# Reshaping a nanobody against ribosomal protein bL25

The target is bL25, a protein of the large ribosomal subunit, from Chloroflexota.

Target sequence: MESTLLKAQTRTVISKGLNRLRRDGLLPGVLYGTNMDPIALQLPAHEAGQILTRLQGTVLIDLEVDGQNHTTIVRELQKDVLKGNPLHVDFMAVDMEQVLTITVPITLVGESPAVATGEYAVMTSLYDLEVECLPKDIINSIEVSVEGLTDLGDTILVSDVNVPEGVNILTDLEEAVARVAYAGIVEVEEEETDEEGLELDAEDVEVIEKGKGADDDFEEASDNDESTE

The site lies mostly on strands and loops, where hydrophobic target residues such as V30, M92 and L100 mix with charged ones such as R75 and E76.

Starting nanobody: QVQLQESGGGLVQAGGSLRLSCAASGSLDDFILTGWYRQAPGKEREFVAGIDRYRLKNYADSVKGRFTISRDNDTVYLQMNSLKPEDTAVYYCAAVLSLELVDSDHLQYWGQGTQVTVSS

Predicted complex (target, then binder):
């Protein structure tokens, strides 16, 4: 098995001191996981940068923190827009034998013949799929071709979507991903869809509205709660 | 200065269901990871379920298939089905901050906890 090794040291949590770390040649980071307290990290910036900037897709990193090894994946790598050097890295500790449930965005690709006349449009009904997979099989996007949508009412179902080996779809296979509808109808439904990704997870409580991508379920069960306070 | 408040706990018979909520004082997008932990009397706190900012979900083996974690913008939920007496515990909401998004001296915040009791 090929895995990449990175070495890191713990650091005191200092949100305003991160630029000092970077000037000292260190890359700040965080290691988090479901079975551990989060650890603030620092890594040698040059060595880590050479490895992290070359990663393609989901790659397993063997992260040594003060002599203790963790199997991790990089969840986010923040880079300087002008220089391209890393600014901060998020590592998630994973168990390679434990199946994870993830939400993966759908990207519609190709051009539907049905829209050529301008009378019809492709209407997106699902923007993501819930899947399960092992950490090694995590994917970042699912491409769905709309080239097969030729006539009004043609529909792509979740069952029609192809996923790589090792990935199992949990979203109801009978749900529609996209379909051909009259162009006027598509405009109405687009206004009802929050641009911040409503329906990102079929098991989530309904996302409320525009703004900050906020979910609005302000519920309390406490009979003497802080809302009076 | 992030506050997390749990709700939805209570007494339920075995086989029943409960839904826990954890309301954050701000947007959950500020957190890398939000999750549920539980602590039974005389036992150490254990992980139950977590969801990261990118909607990756993880569950403890003891609750897989019975519990479902989800979130909206400021609230994370735990739907608990087919409850068993061994699920009796105080359930805590926890969140790990992304320091690149907030100015904080702490990586992690905890709620006060909500009691779940499953009677046989």
């Amino acid at each position: 098995m090929e895995s990449t090794l990175l070495k890191a040291q713990t650091r005191t949590v200092i949100s305003k001191g991160l630029n000092r770390l970077r000037r000292d040649g260190l890359l700040p980071g965080v290691l988090y996981g479901t079975n551990m307290d989060p650890i603030a990290l620092q890594l040698p910036a040059h060595e880590a940068g050479q490895i992290l900037t070359r990663l393609q897709g989901t790659v397993l990193i063997d992260l040594e923190v003060d002599g203790q090894n963790h199997t991790t994946i990089v969840r986010e790598l923040q880079k300087d827009v002008l220089k391209g050097n890393p600014l901060h890295v998020d590592f998630m500790a994973v168990d390679m034998e434990q199946v994870l449930t993830i939400t993966v965005p759908i990207t519609l690709v190709g051009e539907s013949p049905a829209v050529a006349t301008g009378e019809y449009a492709v209407m997106t009904s699902l923007y993501d799929l819930e899947v399960e997979c092992l950490p090694k099989d995590i994917i970042n996007s699912i491409e769905v071709s709309v080239e097969g949508l030729t006539d009004l009412g043609d529909t792509i179902l979740v069952s029609d979507v192809n996923v790589p080996e090792g990935v199992n779809i949990l979203t109801d296979l009978e749900e529609a991903v996209a379909r051909v509808a009259y162009a006027g109808i598509v405009e109405v439904e687009e206004e009802e869809t929050d641009e911040e990704g409503l329906e990102l997870d079929a098991e989530d409580v309904e996302v409320i509205e525009k703004g900050k991508g906020a979910d609005d379920d302000f519920e309390e069960a406490s009979d003497n709660d802080e809302s009076t306070e | 200065q992030v506050q997390l408040q749990e709700s939805g706990g209570g007494l339920v018979q075995a086989g029943g269901s409960l839904r826990l909520s954890c309301a954050a004082s701000g947007s959950l997008d500020d957190f890398i990871l939000t999750g549920w932990y539980r602590q039974a009397p005389g036992k150490e706190r254990e992980f139950v379920a977590g969801i990261d900012r990118y909607r990756l979900k993880n569950y403890a083996d003891s609750v897989k298939g019975r519990f479902t974690i989800s979130r909206d913008n400021d609230t994370v939920y735990l739907q608990m089905n087919s409850l068993k007496p061994e699920d009796t515990a105080v359930y805590y909401c926890a969140a790990v901050l992304s320091l690149e998004l907030v100015d904080s001296d702490h990586l992690q915040y905890w709620g006060q906890g909500t009691q779940v009791t499953v009677s046989s």

Every structure here is a computer model, and every effect on binding is predicted from those models, not measured. Each candidate is compared with the template, the best design so far. Numbering runs sequentially along each chain.

## S104W

In the binder's CDR3, the backbone of S104 hydrogen-bonds to target S15. Is S104W harmful or helpful to the complex?

Harmful, the prediction says. No reliable pose emerges, perhaps because tryptophan is too bulky beside this target loop.

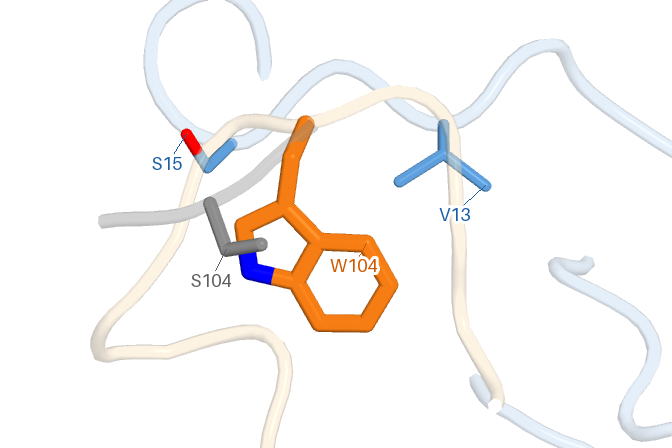
S104W overlaid on the template's pose, with the old side chain gray, the new one orange, and target V13 and S15 blue. In every panel, a dashed line is a polar contact in that particular model; the text follows the consensus of the predictions, so the two can differ.

## L33I

L33 in CDR1 rests against target Y32 and T34. Does L33I make the association less stable?

Yes, predicted stability drops, and the binder's placement becomes uncertain. Isoleucine branches closer to the backbone than leucine, which may crowd this spot.

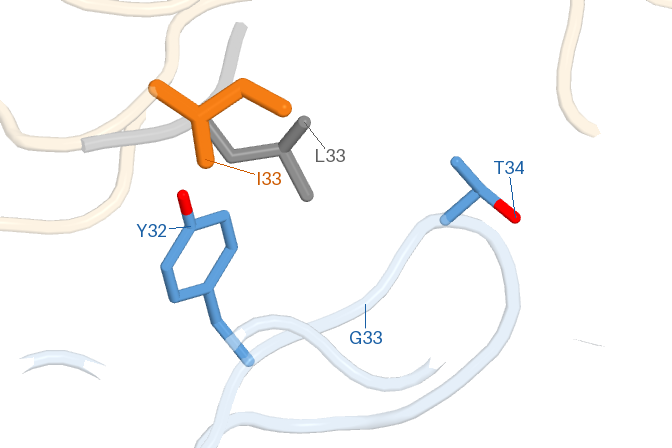
L33I beside target Y32, G33 and T34.

## L33S, R53S, L56P and Y59W

Three CDR2 residues change along with L33. R53 forms a salt bridge with target E76, L56 lies against target R75, M92, L100 and I102, and Y59's backbone bonds to target Q98. Is this candidate worth pursuing?

No, it is predicted to bind far worse, with no convincing pose. Losing a charge pair or forcing proline into CDR2 could be responsible, but the effects cannot be separated.

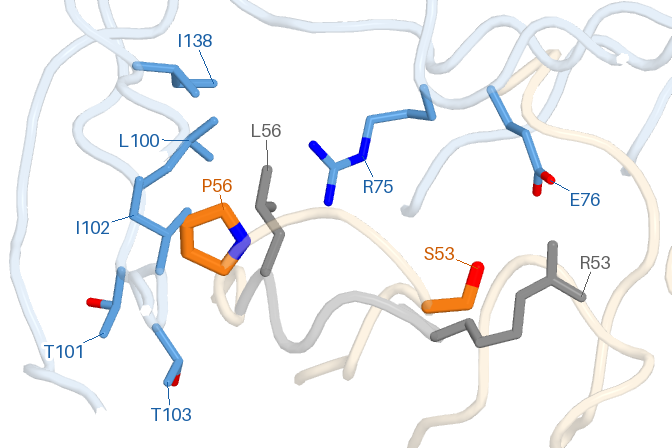
L56P and R53S on the template's pose, near target R75, E76, L100 and I102.

## L107V

L107 in CDR3 contacts target P38, I39 and A40. Suppose it becomes valine: what happens to binding?

It probably weakens sharply. The model cannot place the binder confidently, and valine may be too short to reach this nonpolar patch.

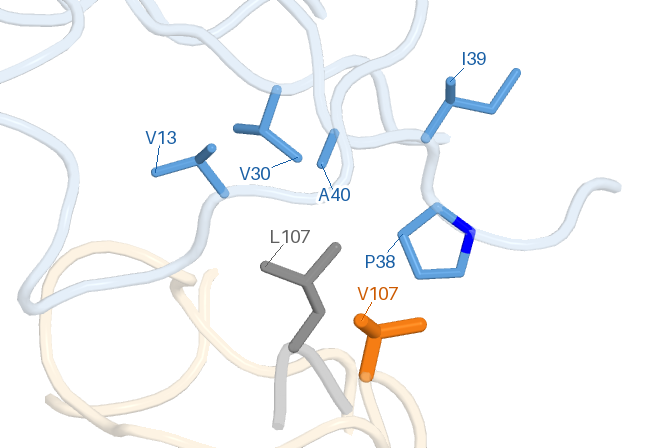
L107V beside target P38, I39 and A40.

## D52A and Y54F

In CDR2, D52 hydrogen-bonds to target Y32 and pairs with target R75. Y54 leans on target R75 and E76, hydrogen-bonding to the latter. Which binds more strongly, the double swap or the template?

The template, by a wide predicted margin. The candidate has no dependable pose, plausibly because both swaps remove polar groups that engage the target.

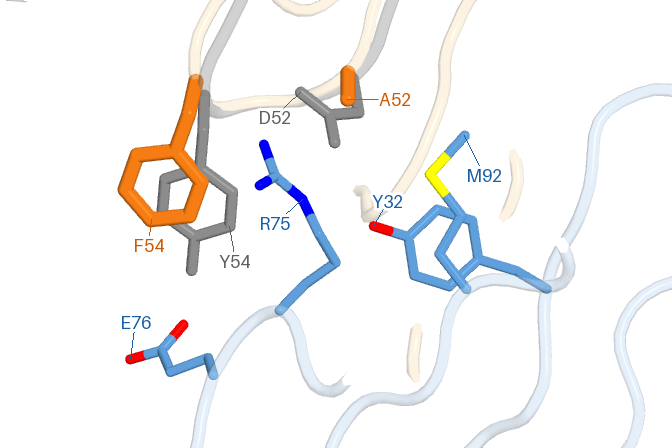
D52A and Y54F on the template's pose, near target Y32, R75 and E76.

## L56M and N58T

L56 occupies the patch around target M92, while N58 in CDR2 touches target T34 and L100 and hydrogen-bonds to target Q98. Do these swaps help or harm the complex?

They are predicted to help, and this candidate becomes the template. The pose shifts, M56 keeps leucine's partners, and T58 sits against target Q98 and L100. Better packing may outweigh the lost hydrogen bond, though neither swap can take sole credit.

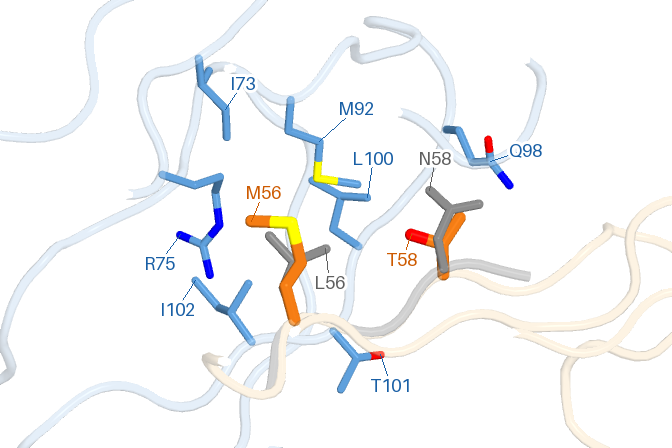
L56M and N58T among target R75, M92, Q98, L100 and I102.

## L33A

The binder's L33 now touches target Y32, G33 and T34. Does trimming it to alanine destabilize the association?

No, the modelled association becomes more stable, so the swap is kept. A33 touches only target Y32, but binder I32 gains target D90 and binder M56 gains target I73. A small side chain seems to let other residues settle closer.

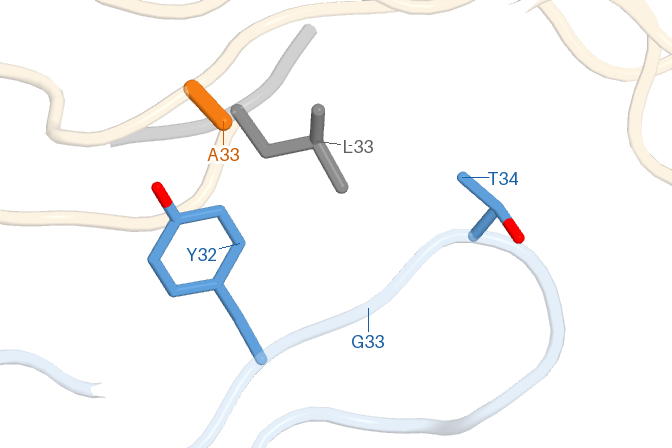
L33A beside target Y32, G33 and T34.

## I32Y and R53H

I32 in CDR1 meets target V30, Y32 and D90, and R53 pairs with target E76. Is this pair of swaps worth taking further?

No, predicted binding is far worse and the pose is unresolved. Tyrosine may overfill its space, and the shorter, mostly neutral histidine is probably a poor partner for glutamate.

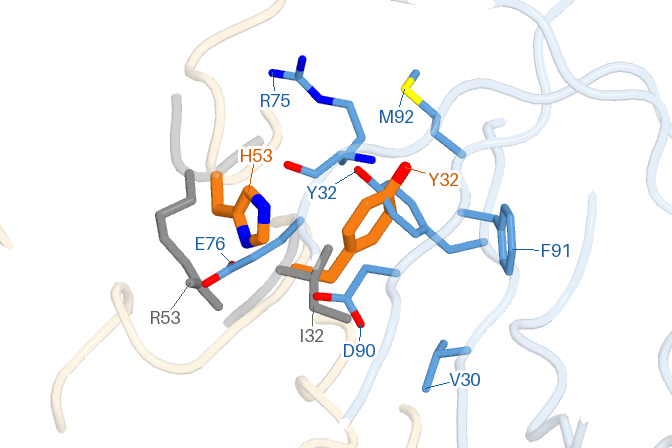
I32Y and R53H on the template's pose, near target V30, Y32, E76 and D90.

## Y54L, M56L, V102A and Q108L

Y54 now only grazes target R75 and E76, and M56 covers the patch around target M92. In CDR3, V102 has no steady partner and Q108 touches target P38. What happens to binding if all four change?

It likely improves, and all four swaps enter the template. L54 packs against target R75 and E76, L56 keeps the patch apart from target I73, and L108 stays on target P38. Elsewhere, R53 adds a salt bridge to target D90 and L99 reaches target L18, while E100 and S104 lose contacts. Leucine may fit better at 54 or better suit the target's proline ring at 108, but no swap is isolated.

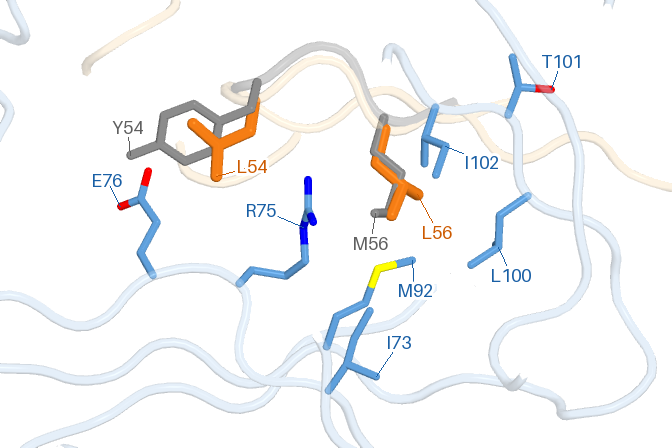
M56L and Y54L near target R75, E76 and M92, with the old binder laid onto the new pose.

## L99M and E100Y

In CDR3, L99 nestles against target L18, V30 and H88, while E100 brushes target L18 and Q78. Does the candidate or the template bind more strongly?

The template is predicted to. In a shifted pose, M99 trades target L18 for I14 and S15, and Y100 meets target Q78, L87 and H88. Binder T58 and L107 lose target Q98 and I14, respectively, which may outweigh the local gains.

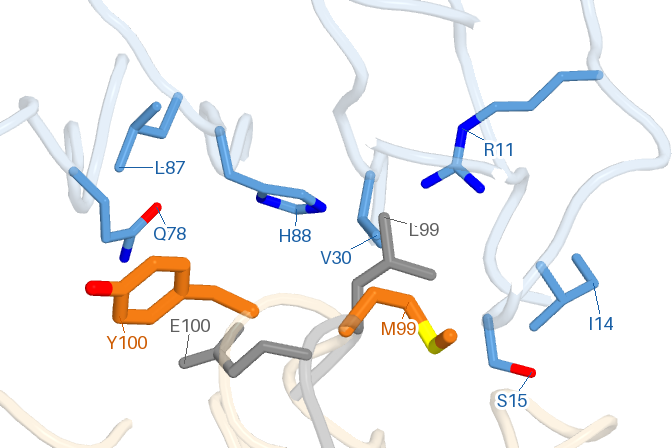
L99M and E100Y among target I14, V30, Q78 and H88.

## I32L, L56M, S104N and D105G

I32 and L56 sit on the patches around target V30 and M92. In CDR3, S104 skims target I14 and S15, and D105 hydrogen-bonds to the backbone of target I14. Is this set harmful or helpful?

Neither: the prediction is roughly neutral, and the template stays. L32 and M56 preserve the packing, with M56 adding target I73. N104 and G105 only graze target I14, and L107 loses target V30. Similar hydrophobic replacements appear to be tolerated.

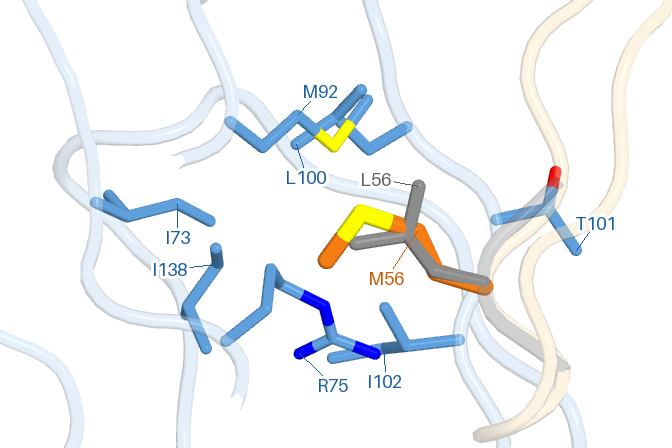
L56M among target I73, M92, L100 and I102.

## L56P

L56 contacts target R75, M92, L100 and I102. Does proline here make the association less stable?

Yes, much less stable in the model, with no trustworthy pose. Proline likely sacrifices packing and may distort neighboring K57, whose backbone pairs with that of target T101.

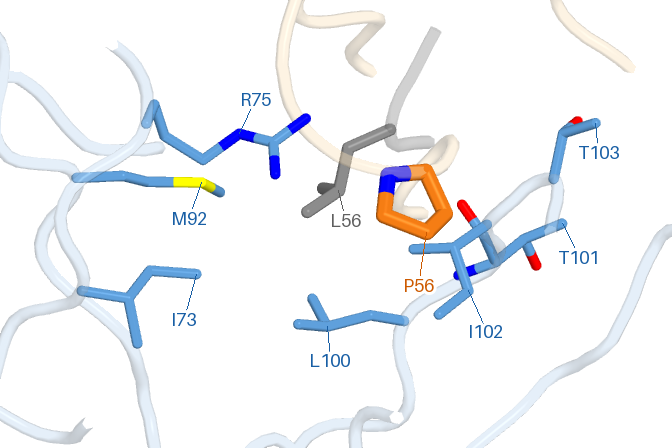
L56P on the template's pose, near target M92, L100, T101 and I102.

## I32L and D105G

I32 touches target V30, Y32 and D90, and D105 bonds to target I14. Are these two swaps worth pursuing by themselves?

Not for binding, which is predicted to stay about the same, so the template stands. L32 keeps the same partners and L99 gains target G29. The D105 hydrogen bond and R53's bridge to target D90 both disappear, suggesting that neither is essential.

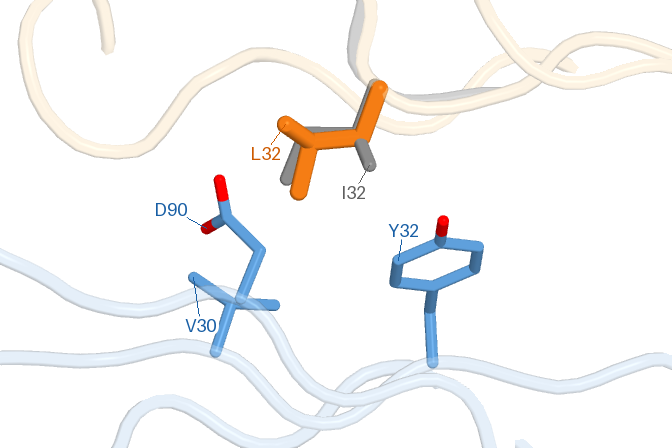
I32L beside target V30, Y32 and D90.

## A102E

A102 in CDR3 lightly touches target I14 and S15. Suppose glutamate takes its place: how does binding respond?

It is expected to weaken greatly. Yet the backbones of E102 and S104 gain hydrogen bonds to target S15, and that of F47 gains one to target N35. The contacts do not explain this result.

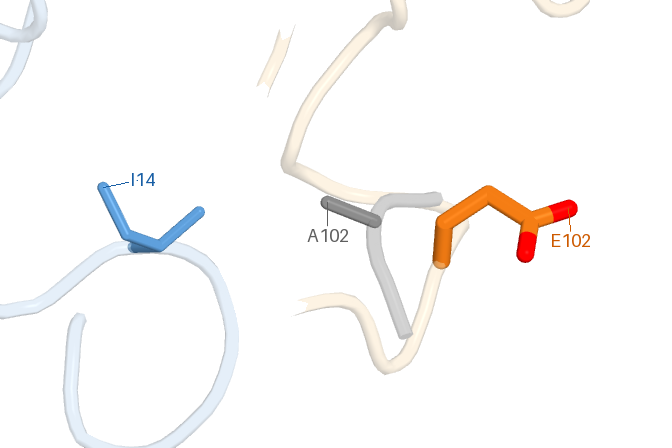
A102E beside target I14.

## D29Y, D30Q, A102G and L107V

D29 and D30 in CDR1 have no lasting target contact, A102 skims target I14 and S15, and L107 lies against target I14, V30, P38 and A40. Which binds more strongly, candidate or template?

The template is predicted to be far stronger, and the candidate finds no clear pose. L107V is a likely contributor, given its effect alone.

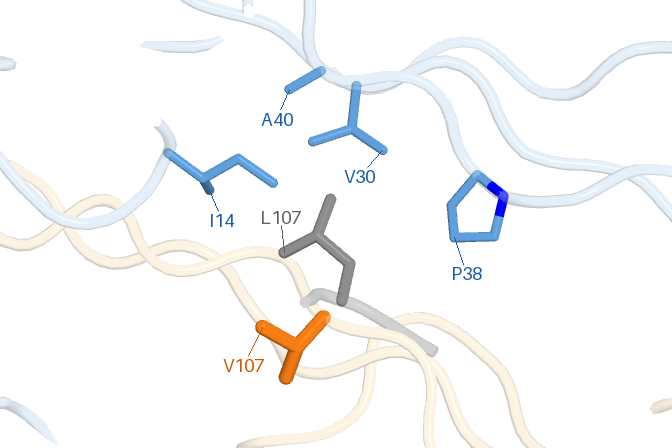
L107V on the template's pose, near target I14, V30, P38 and A40.

## The resulting design

The best design carries L33A, Y54L, N58T, V102A and Q108L. It has a confidently modelled interface and is predicted to bind far better than the starting nanobody.

Final sequence: QVQLQESGGGLVQAGGSLRLSCAASGSLDDFIATGWYRQAPGKEREFVAGIDRLRLKTYADSVKGRFTISRDNDTVYLQMNSLKPEDTAVYYCAAVLSLELADSDHLLYWGQGTQVTVSS

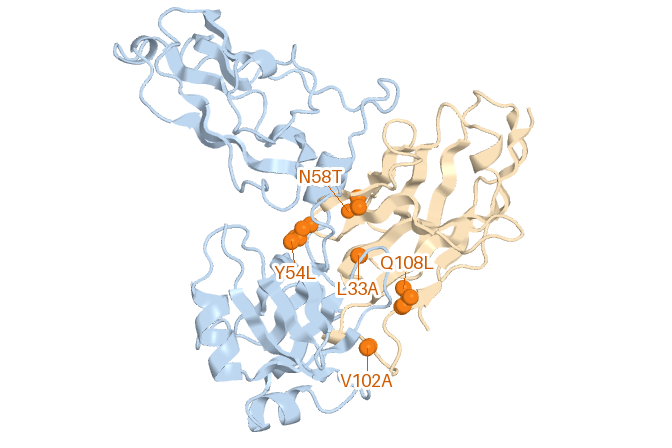
The final complex, with the target pale blue, the binder pale orange and side chains changed from the start as orange spheres.

## What this target wants

The predictions favor hydrophobic side chains with enough reach: leucine or methionine at binder position 56, leucine at 107, and isoleucine or leucine at 32. Position 33 does best with a small alanine. Leucines at 54 and 108, T58 and A102 are favored as parts of combinations.

Around this packing, the preferred models pair binder D52 with target R75, R53 with target E76, and K57 with target E130 and the T101 backbone.

The predictions argue against proline at 56, valine at 107, isoleucine at 33, glutamate at 102 and tryptophan at 104. They also disfavor the pairs D52A with Y54F, I32Y with R53H, and L99M with E100Y.